# Nanobody side chains against ribosomal RNA small subunit methyltransferase G

The target is ribosomal RNA small subunit methyltransferase G from Sphingomonadales: MTEAEARAWIAERYGDDKIAALERYVALLLAANAEQNLISKATEPTIWTRHILDSAQLVRFAPDAEQWLDVGSGPGLPGIVIAILTGRPMLLVEPRRRRAEFLSEIAGQLALSDVRVKQAMIERVRGESFDVVTARAYAPLPEIFSSTIPLTHPSTIWILPKGRSAARELDDARQAWQGVFHVEQSLTDDEAKIIVATGVRPR

The starting nanobody, numbered sequentially along its chain: DVQLVESGGGVVQPGGSLRLSCVASGYTVSTYDSGWYRQAPGKEREKVAHITYLGAITYADSAKGRFTISRDESKNTVYLQMNSLRPEDTAAYYCRAHDPRNARDYWGQGTLVTVSS

The two are predicted to dock like this:
């Protein structure tokens, strides 16, 4: 998939105004990446496929969701991209101070008034309930479920991009967690999977 | 080809009930997201009820406790059971299907619900 094809996929589904907003985010991200290692520099020439569409594609699994939670948001992937496309409330949880500051700056500059940034470990977030949980991060599935379950309700959907190890991670998680689980194919990488789950609860 | 055909609309008194049906063809109903939307004259279309291909169900606040979305795979049909109907429920009701793999939406032509005494 080319950079132009990734833009076209998004434009066809979300419109040219969303592309313009994503271009602003890309510009801000690339500028910051010169001083911070927010994304791999090797992926800068392919940012629309490797980062933007890789994030945007997740909306297809919960197109009508209202309240979003993005755990370990880093540079705002997938959370900022989803917030731009959907216009829905989004909480970005990021424990690292410089990353949380970057996210707050981006949300302000992009006028994303329904985006909130919380500098915290996810386990310390309380008193809220979300319709969708995303995490493009490193953490194993059992850790994601244990830390996010208190922030969910029975209809909450998890949308979790994973690499080649998705099936193994899911098998491990099923030892402690029950629910409805689907392994979906990524649009951006034939080897990548996306775990989509609902009804997740302890065994 | 994906097609959605709604039925079950009509005129009913306040407090009454109706069951809307959306017969799907061209796909298996449980493989897509399904939803009911409504549009009253002069208003924007709004979500009423939604069921994901995973089976997760959500309702608009105006529908909670009164409306129930369900699906029947053997008839390839999505239902909206509407109870305790109010005049403000008067609208055209539309069935929506969403293909989560291609991110494509399909809509029915609508069925009219009128709640009046």
């Amino acid at each position: 998939m080319t950079e132009a094809e990734a833009r076209a996929w998004i434009a066809e589904r979300y419109g040219d105004d969303k592309i313009a907003a994503l271009e602003r985010y890309v510009a801000l991200l690339l500028a910051a990446n010169a001083e911070q290692n927010l994304i791999s520099k090797a992926t800068e020439p392919t940012i629309w496929t490797r980062h933007i569409l890789d994030s945007a594609q997740l909306v297809r699994f919960a197109p009508d969701a209202e309240q979003w939670l993005d755990v370990g948001s880093g540079p705002g992937l997938p959370g900022i991209v989803i917030a731009i496309l959907t216009g829905r409330p989004m909480l970005l949880v990021e424990p690292r101070r410089r990353r949380a500051e970057f996210l707050s700056e981006i949300a302000g500059q992009l006028a994303l008034s329904d985006v909130r940034v919380k500098q915290a470990m996810i386990e310390r977030v309380r008193g809220e309930s979300f319709d969708v949980v995303t995490a493009r991060a490193y953490a194993p599935l059992p850790e994601i479920f244990s830390s996010t379950i208190p922030l969910t309700h029975p209809s909450t959907i998890w949308i979790l991009p994973k690499g080649r190890s998705a099936a193994r991670e899911l098998d491990d998680a099923r030892q402690a967690w029950q629910g409805v689980f689907h392994v979906e194919q990524s649009l951006t990488d034939d080897e990548a999977k996306i775990i989509v789950a609902t009804g997740v609860r302890p065994r | 080809d994906v097609q959605l055909v709604e039925s079950g609309g009509g005129v009913v008194q306040p407090g009454g009930s109706l069951r809307l049906s959306c017969v799907a063809s061209g796909y298996t109903v449980s493989t897509y997201d399904s939803g009911w939307y409504r549009q009253a004259p002069g208003k924007e279309r709004e979500k009423v009820a939604h069921i994901t291909y995973l089976g997760a169900i959500t309702y608009a606040d105006s529908a909670k406790g009164r409306f129930t979305i369900s699906r029947d795979e053997s008839k390839n049909t999505v239902y909206l059971q509407m109870n305790s109907l109010r005049p403000e429920d008067t609208a055209a009701y539309y069935c929506r299907a969403h293909d989560p793999r291609n991110a494509r939406d399909y809509w029915g032509q609508g069925t009219l619900v009128t709640v009046s005494s």

All structures and binding effects here are computed predictions, not measurements.

## The CDR2 tip and its CDR3 partners

Round 1 swaps Leu54→Gly and Ala103→Gly in the nanobody, and is predicted to diminish binding sharply. Leu54 in CDR2 rests on the target's strand residues Val180, His182, Val196 and Thr198, while Ala103 in CDR3 touches target Trp9. Glycine removes both side chains and loosens the backbone, which may explain why no reliable binding pose emerges.

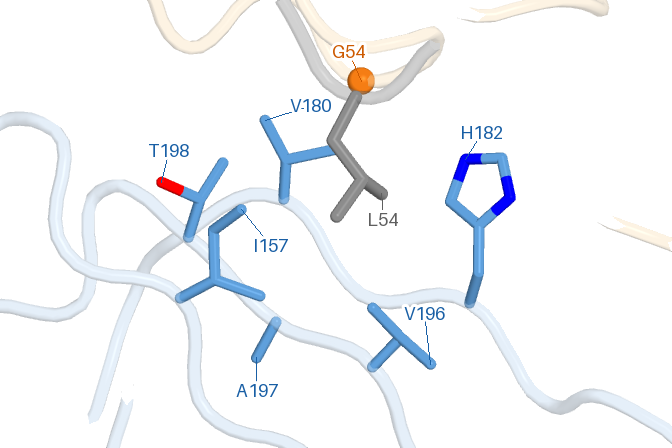
Leu54→Gly overlaid on the earlier pose near target Val180, His182 and Val196, with the old side chain gray, the new orange and target residues blue. The close-ups each come from a single predicted structure, whose polar contacts are dashed; some don't hold up in repeat predictions, and the text doesn't count them.

Round 2, Tyr53→Glu with Arg101→Tyr, is expected to give a much weaker binder. Tyr53 lies against target Phe61, His182 and Glu184 and hydrogen-bonds to that glutamate, which also forms a salt bridge with the binder's Arg101. The variant has no dependable pose, plausibly because it brings an acid toward target Glu184 while removing a positive partner.

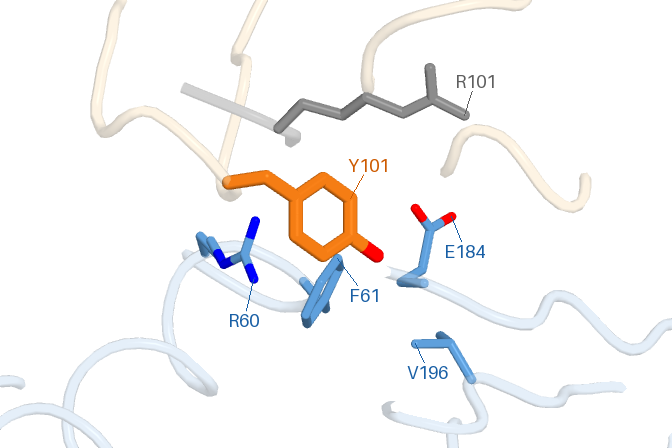
Arg101→Tyr overlaid on the earlier pose beside target Arg60, Phe61 and Glu184.

Round 3 combines Tyr53→Gly and Leu54→Tyr, and is predicted to bind far worse. The ring covering target Phe61 disappears, and a bulkier one replaces the leucine on the strands. Either could account for the uncertain docking.

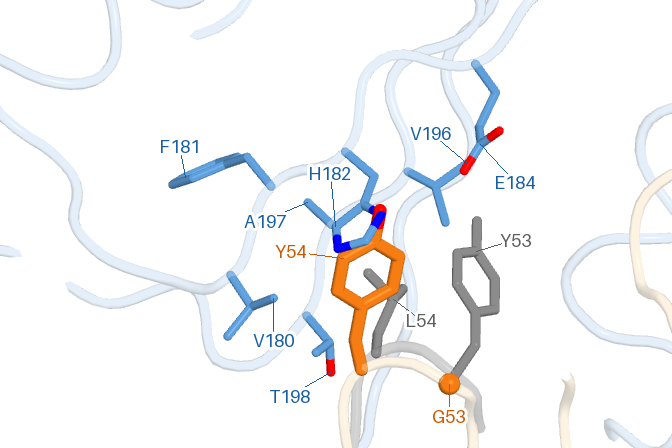
Tyr53→Gly and Leu54→Tyr overlaid on the earlier pose by target His182, Glu184 and Val196.

With Arg96→Thr and Pro100→Phe, round 4 is expected to be a much weaker binder. Threonine cannot keep Arg96's salt bridge to target Asp64. Pro100 only grazes target Arg60 and Phe61, but its rigid ring may help shape CDR3. No convincing complex is found.

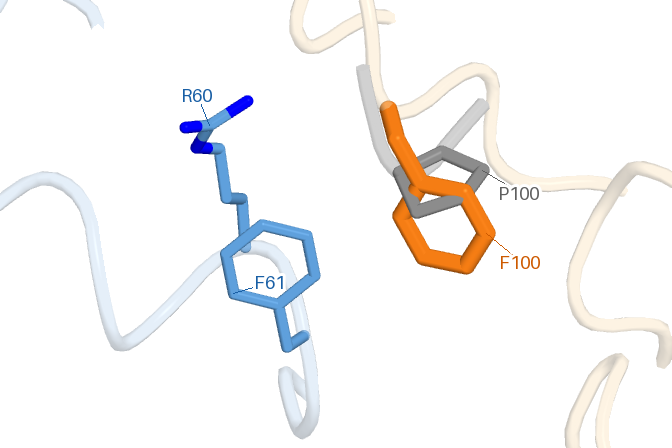
Pro100→Phe overlaid on the earlier pose near target Arg60 and Phe61.

Round 5 tries Tyr53→Leu and Asn102→Trp, and predicted binding falls steeply, leaving no trustworthy pose. Leucine is hydrophobic but cannot hydrogen-bond to target Glu184. Asn102 bonds to target Arg13 through its backbone, which tryptophan could also do if its bulk fitted.

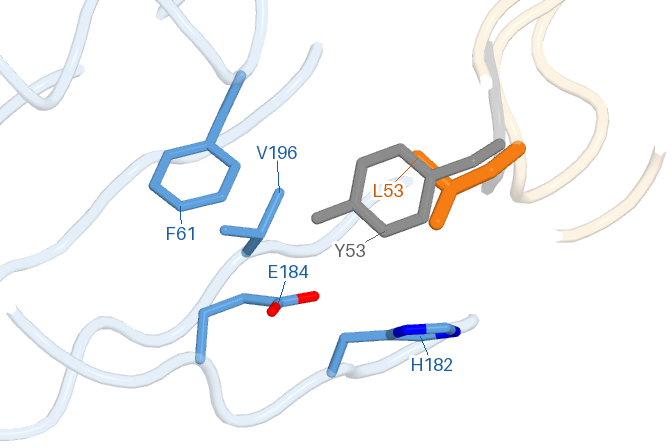
Tyr53→Leu overlaid on the earlier pose by target Phe61, His182 and Glu184.

## CDR3 and the flanks of CDR2

In round 6, His98→Tyr and Arg104→Leu leave predicted binding about the same. Tyr98 keeps the histidine's hydrogen bond to the backbone of target Arg60 and its contact with target Pro63, and adds packing on Arg60. Leu104 makes no lasting contact, giving up a salt bridge to target Glu12 but also escaping the like charge of target Arg13. Elsewhere, the binder's Tyr37 and Ala103 lose hold of target Asp64 and Trp9, respectively. Gains and losses may cancel, and the starting sequence remains the best design so far.

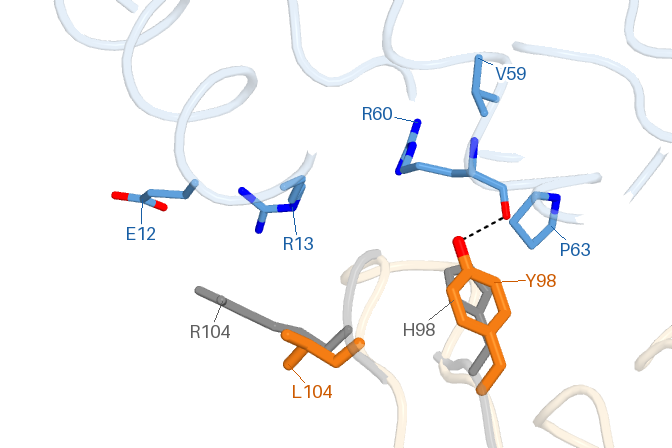
His98→Tyr and Arg104→Leu with target Glu12, Arg13, Arg60 and Pro63.

Round 7, Tyr53→Trp plus Leu54→Ile, is predicted to bind much worse. Both swaps look conservative, yet the model cannot place the nanobody with confidence. The strand surface around target His182 and Val196 may be particular about shape, since tryptophan is wider and isoleucine branches closer to the backbone.

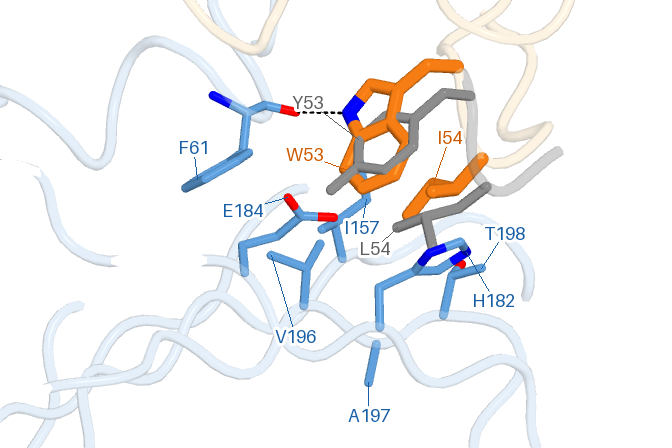
Tyr53→Trp and Leu54→Ile with target Phe61, His182, Glu184 and Val196.

Ala56→Leu and Arg96→Gly, in round 8, are predicted to diminish binding greatly. Ala56 sits against target Ser155 and Thr198, where leucine may be crowded, and glycine removes the salt bridge to target Asp64. With no reliable pose, the two effects cannot be separated.

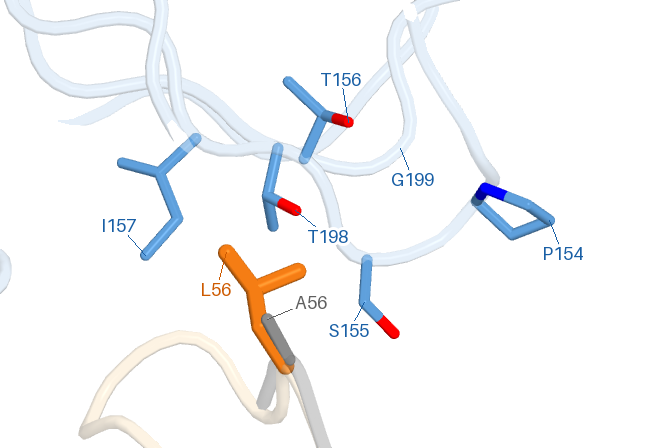
Ala56→Leu overlaid on the earlier pose near target Ser155, Ile157 and Thr198.

Round 9 pairs Tyr53→Glu with Thr58→Asn and is expected to be a far weaker binder, again without a settled pose. Thr58 only brushes target Ser155, so suspicion falls mainly on trading Tyr53's packing and hydrogen bond for a negative charge beside target Glu184.

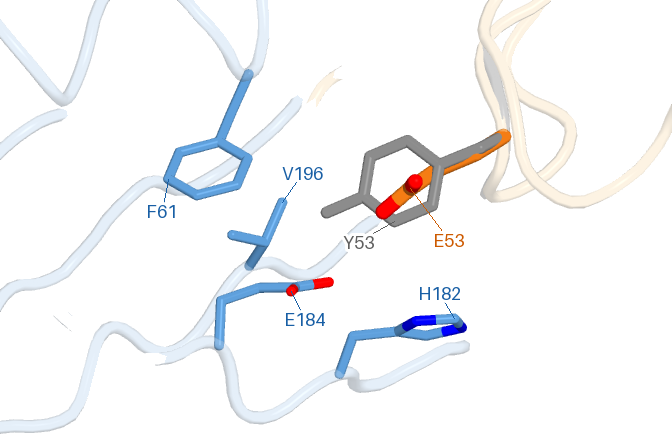
Tyr53→Glu overlaid on the earlier pose by target Phe61, His182 and Glu184.

## The target's Glu12 helix and Asp64 loop

Round 10 swaps Thr52→Ile and Arg104→Tyr, and is predicted to boost binding. Ile52 rests on target Ile157, as threonine does. Tyr104 replaces the salt bridge to target Glu12 with a hydrogen bond and lies against target Arg13. A neutral, polar ring plausibly suits this pair of opposite charges, engaging one without repelling the other, though Ile52 may also contribute. This becomes the best design so far.

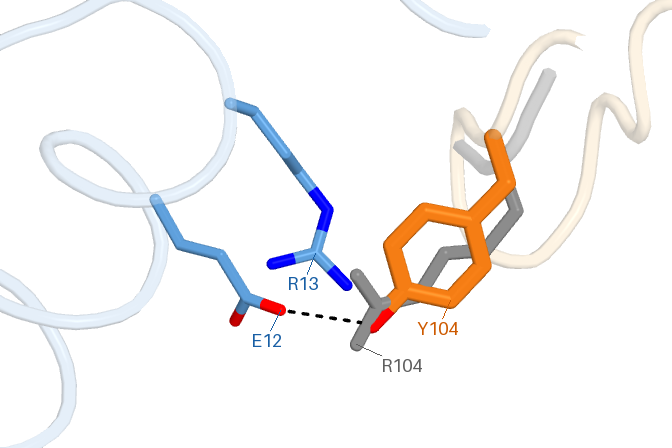
Arg104→Tyr beside target Glu12 and Arg13.

Round 11 adds Asp33→Thr and Ile52→Asn, and is expected to be a stronger binder. Asn52 stays against target Ile157 and gains a hydrogen bond to the backbone of target Phe61, which isoleucine's side chain cannot make. Thr33 in CDR1 only skims target Pro63 and Asp64, but removing an acid near Asp64 may help.

The binder's Pro100 also gains a backbone hydrogen bond to target Arg60, and Tyr104 settles against target Glu12. Meanwhile, Tyr37 and Arg96 lose their bonds to target Asp64, and Arg101 its salt bridge to target Glu184, so those links appear dispensable. Both swaps carry forward.

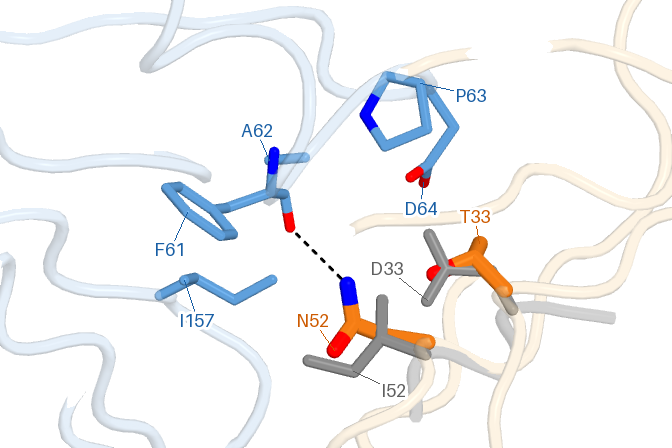
Ile52→Asn and Asp33→Thr with target Phe61, Pro63, Asp64 and Ile157.

Round 12, His50→Asp with Tyr53→Phe, is predicted to bind worse. His50 touches and hydrogen-bonds to target Asp64, whereas Asp50 confronts it with a like charge. Phe53 still covers target Phe61 and His182 and reaches Val196, but has no hydroxyl for target Glu184. The binder's Asn52 loses its contacts too, and Tyr104 its packing on target Glu12. The Tyr37, Arg96 and Arg101 links return, apparently without compensating.

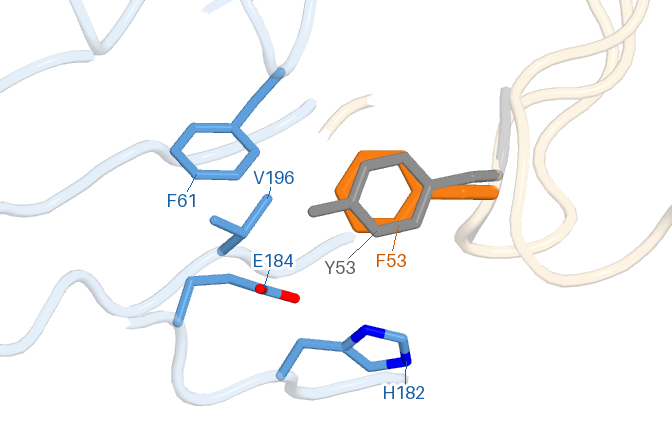
Tyr53→Phe among target Phe61, His182, Glu184 and Val196.

## Around the target's Arg60 and the neighboring CDR2 contacts

His98→Asp and Asn102→Arg make round 13 a much weaker binder in the prediction, with no credible pose. Aspartate gives up the ring that rests on target Arg60 and Pro63, and cannot normally donate a hydrogen bond to the Arg60 backbone. Arg102 could bring a repelling charge near target Arg13.

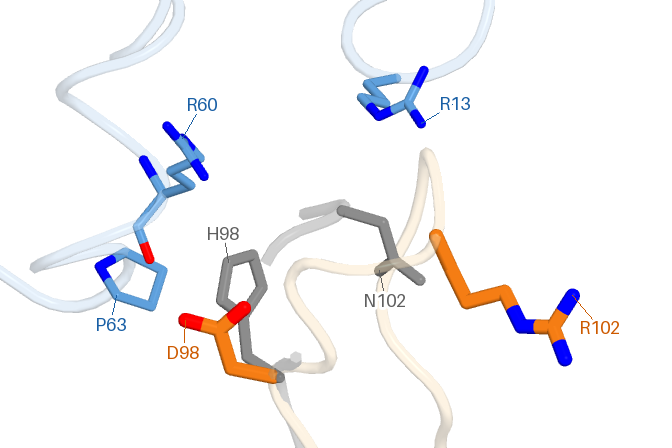
His98→Asp and Asn102→Arg overlaid on the earlier pose near target Arg13, Arg60 and Pro63.

Round 14 tests Tyr53→Val and Pro100→Ser, which are predicted to diminish binding severely. Valine is probably too short to span target Phe61, His182 and Glu184. Serine may loosen the stretch of binder backbone that bonds to target Arg60. The placement of the nanobody becomes uncertain.

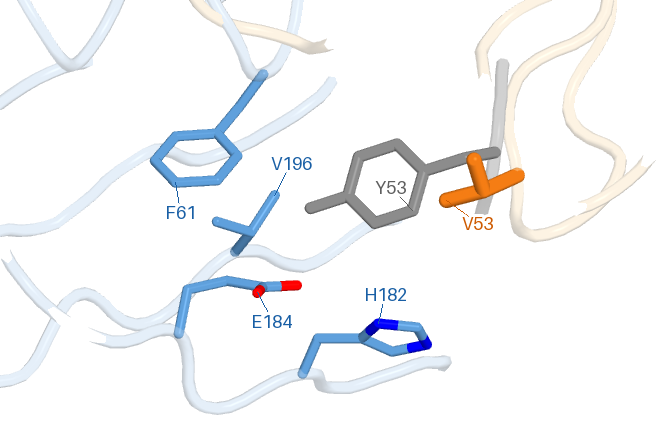
Tyr53→Val overlaid on the earlier pose by target Phe61, His182 and Glu184.

Round 15, Tyr32→Trp and His50→Ala, is predicted to bind better. Neither aromatic at CDR1 position 32 makes a lasting target contact. Ala50 still touches target Asp64 but drops the hydrogen bond. The binder's Arg96 now lies against target Pro63 and bonds to its backbone, while His98 loses its bond to the backbone of target Arg60. The smaller residue may let the target's loop sit differently, but the contacts do not clearly explain the gain. This is now the best design so far.

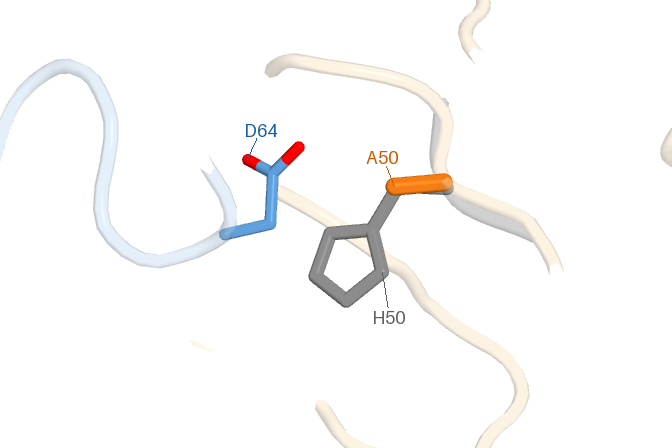
His50→Ala next to target Asp64.

In round 16, Ala56→Ile and Asn102→Thr are expected to yield a weaker binder. Ile56 still meets target Ser155 and Thr198, and Thr102 keeps the backbone bond to target Arg13. The losses lie nearby: the binder's Asn52 releases target Phe61 and Ile157, and Tyr53 comes off target His182. Extra bulk at position 56 may be nudging CDR2 out of place.

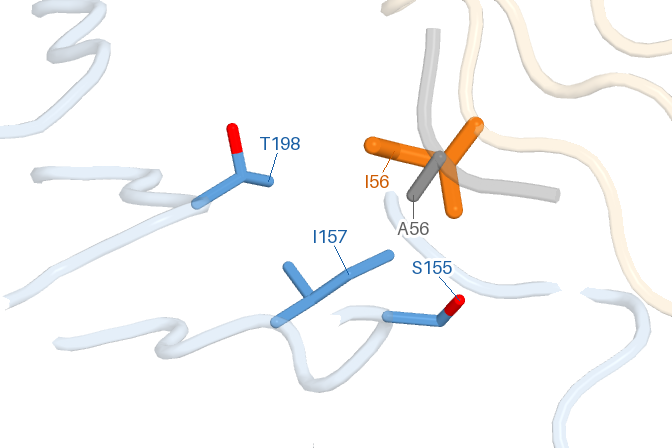
Ala56→Ile with target Ser155, Ile157 and Thr198.

Round 17 introduces Pro100→Asp and Ala103→Glu, and is predicted to bind far worse, with no secure pose. Acids might seem attractive near target Arg60, but Pro100 engages it through the backbone, and Ala103 nestles against it and target Trp9. Losing proline's rigidity or burying a longer, charged side chain could outweigh any attraction.

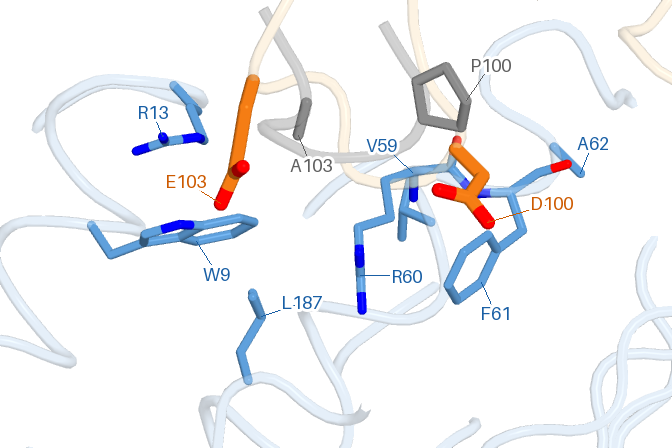
Pro100→Asp and Ala103→Glu overlaid on the earlier pose near target Trp9, Arg13 and Arg60.

## What this target wants from a binder

The best design overall comes from round 15 and carries Tyr32→Trp, Asp33→Thr, His50→Ala, Thr52→Asn and Arg104→Tyr. It has a confidently modelled interface and is predicted to bind far better than the starting nanobody.

Its sequence: DVQLVESGGGVVQPGGSLRLSCVASGYTVSTWTSGWYRQAPGKEREKVAAINYLGAITYADSAKGRFTISRDESKNTVYLQMNSLRPEDTAAYYCRAHDPRNAYDYWGQGTLVTVSS

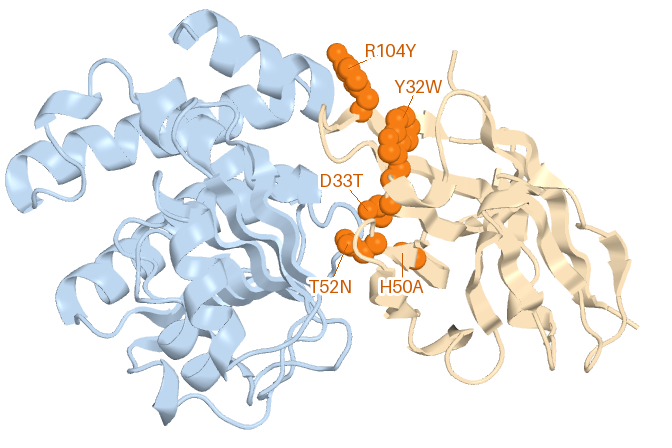
The final complex, with the target pale blue, the binder pale orange and side chains that differ from the start as orange spheres.

Because every round changes a pair of residues, preferences at single positions are inferences. In CDR2, the predictions favor Tyr53, with its ring on target Phe61 and His182 and its hydroxyl on Glu184, and Leu54 on the strand patch around target Val180 and Val196. Every variant replacing either is predicted to bind worse. Beside them, the favored residues are a small Ala56 and a polar Asn52 that reaches the target's backbone, while Ile57 supplies a backbone bond to target Ser155.

Near target Pro63 and Asp64, the predictions favor small, neutral residues at binder positions 33 and 50, with Arg96 and framework Lys47 holding the loop. In CDR3, they favor a ring at 98, proline at 100 and a compact Ala103, preserving the backbone bonds from positions 100 to 102 to target Arg60 and Arg13. Tyr104 suits the mixed charges of target Glu12 and Arg13.

The predictions argue against acids facing target Asp64 or Glu184, extra bulk at binder position 56, and glycine in place of side chains that contact the target. Close fit and well-placed hydrogen bonds appear to matter more here than keeping every salt bridge.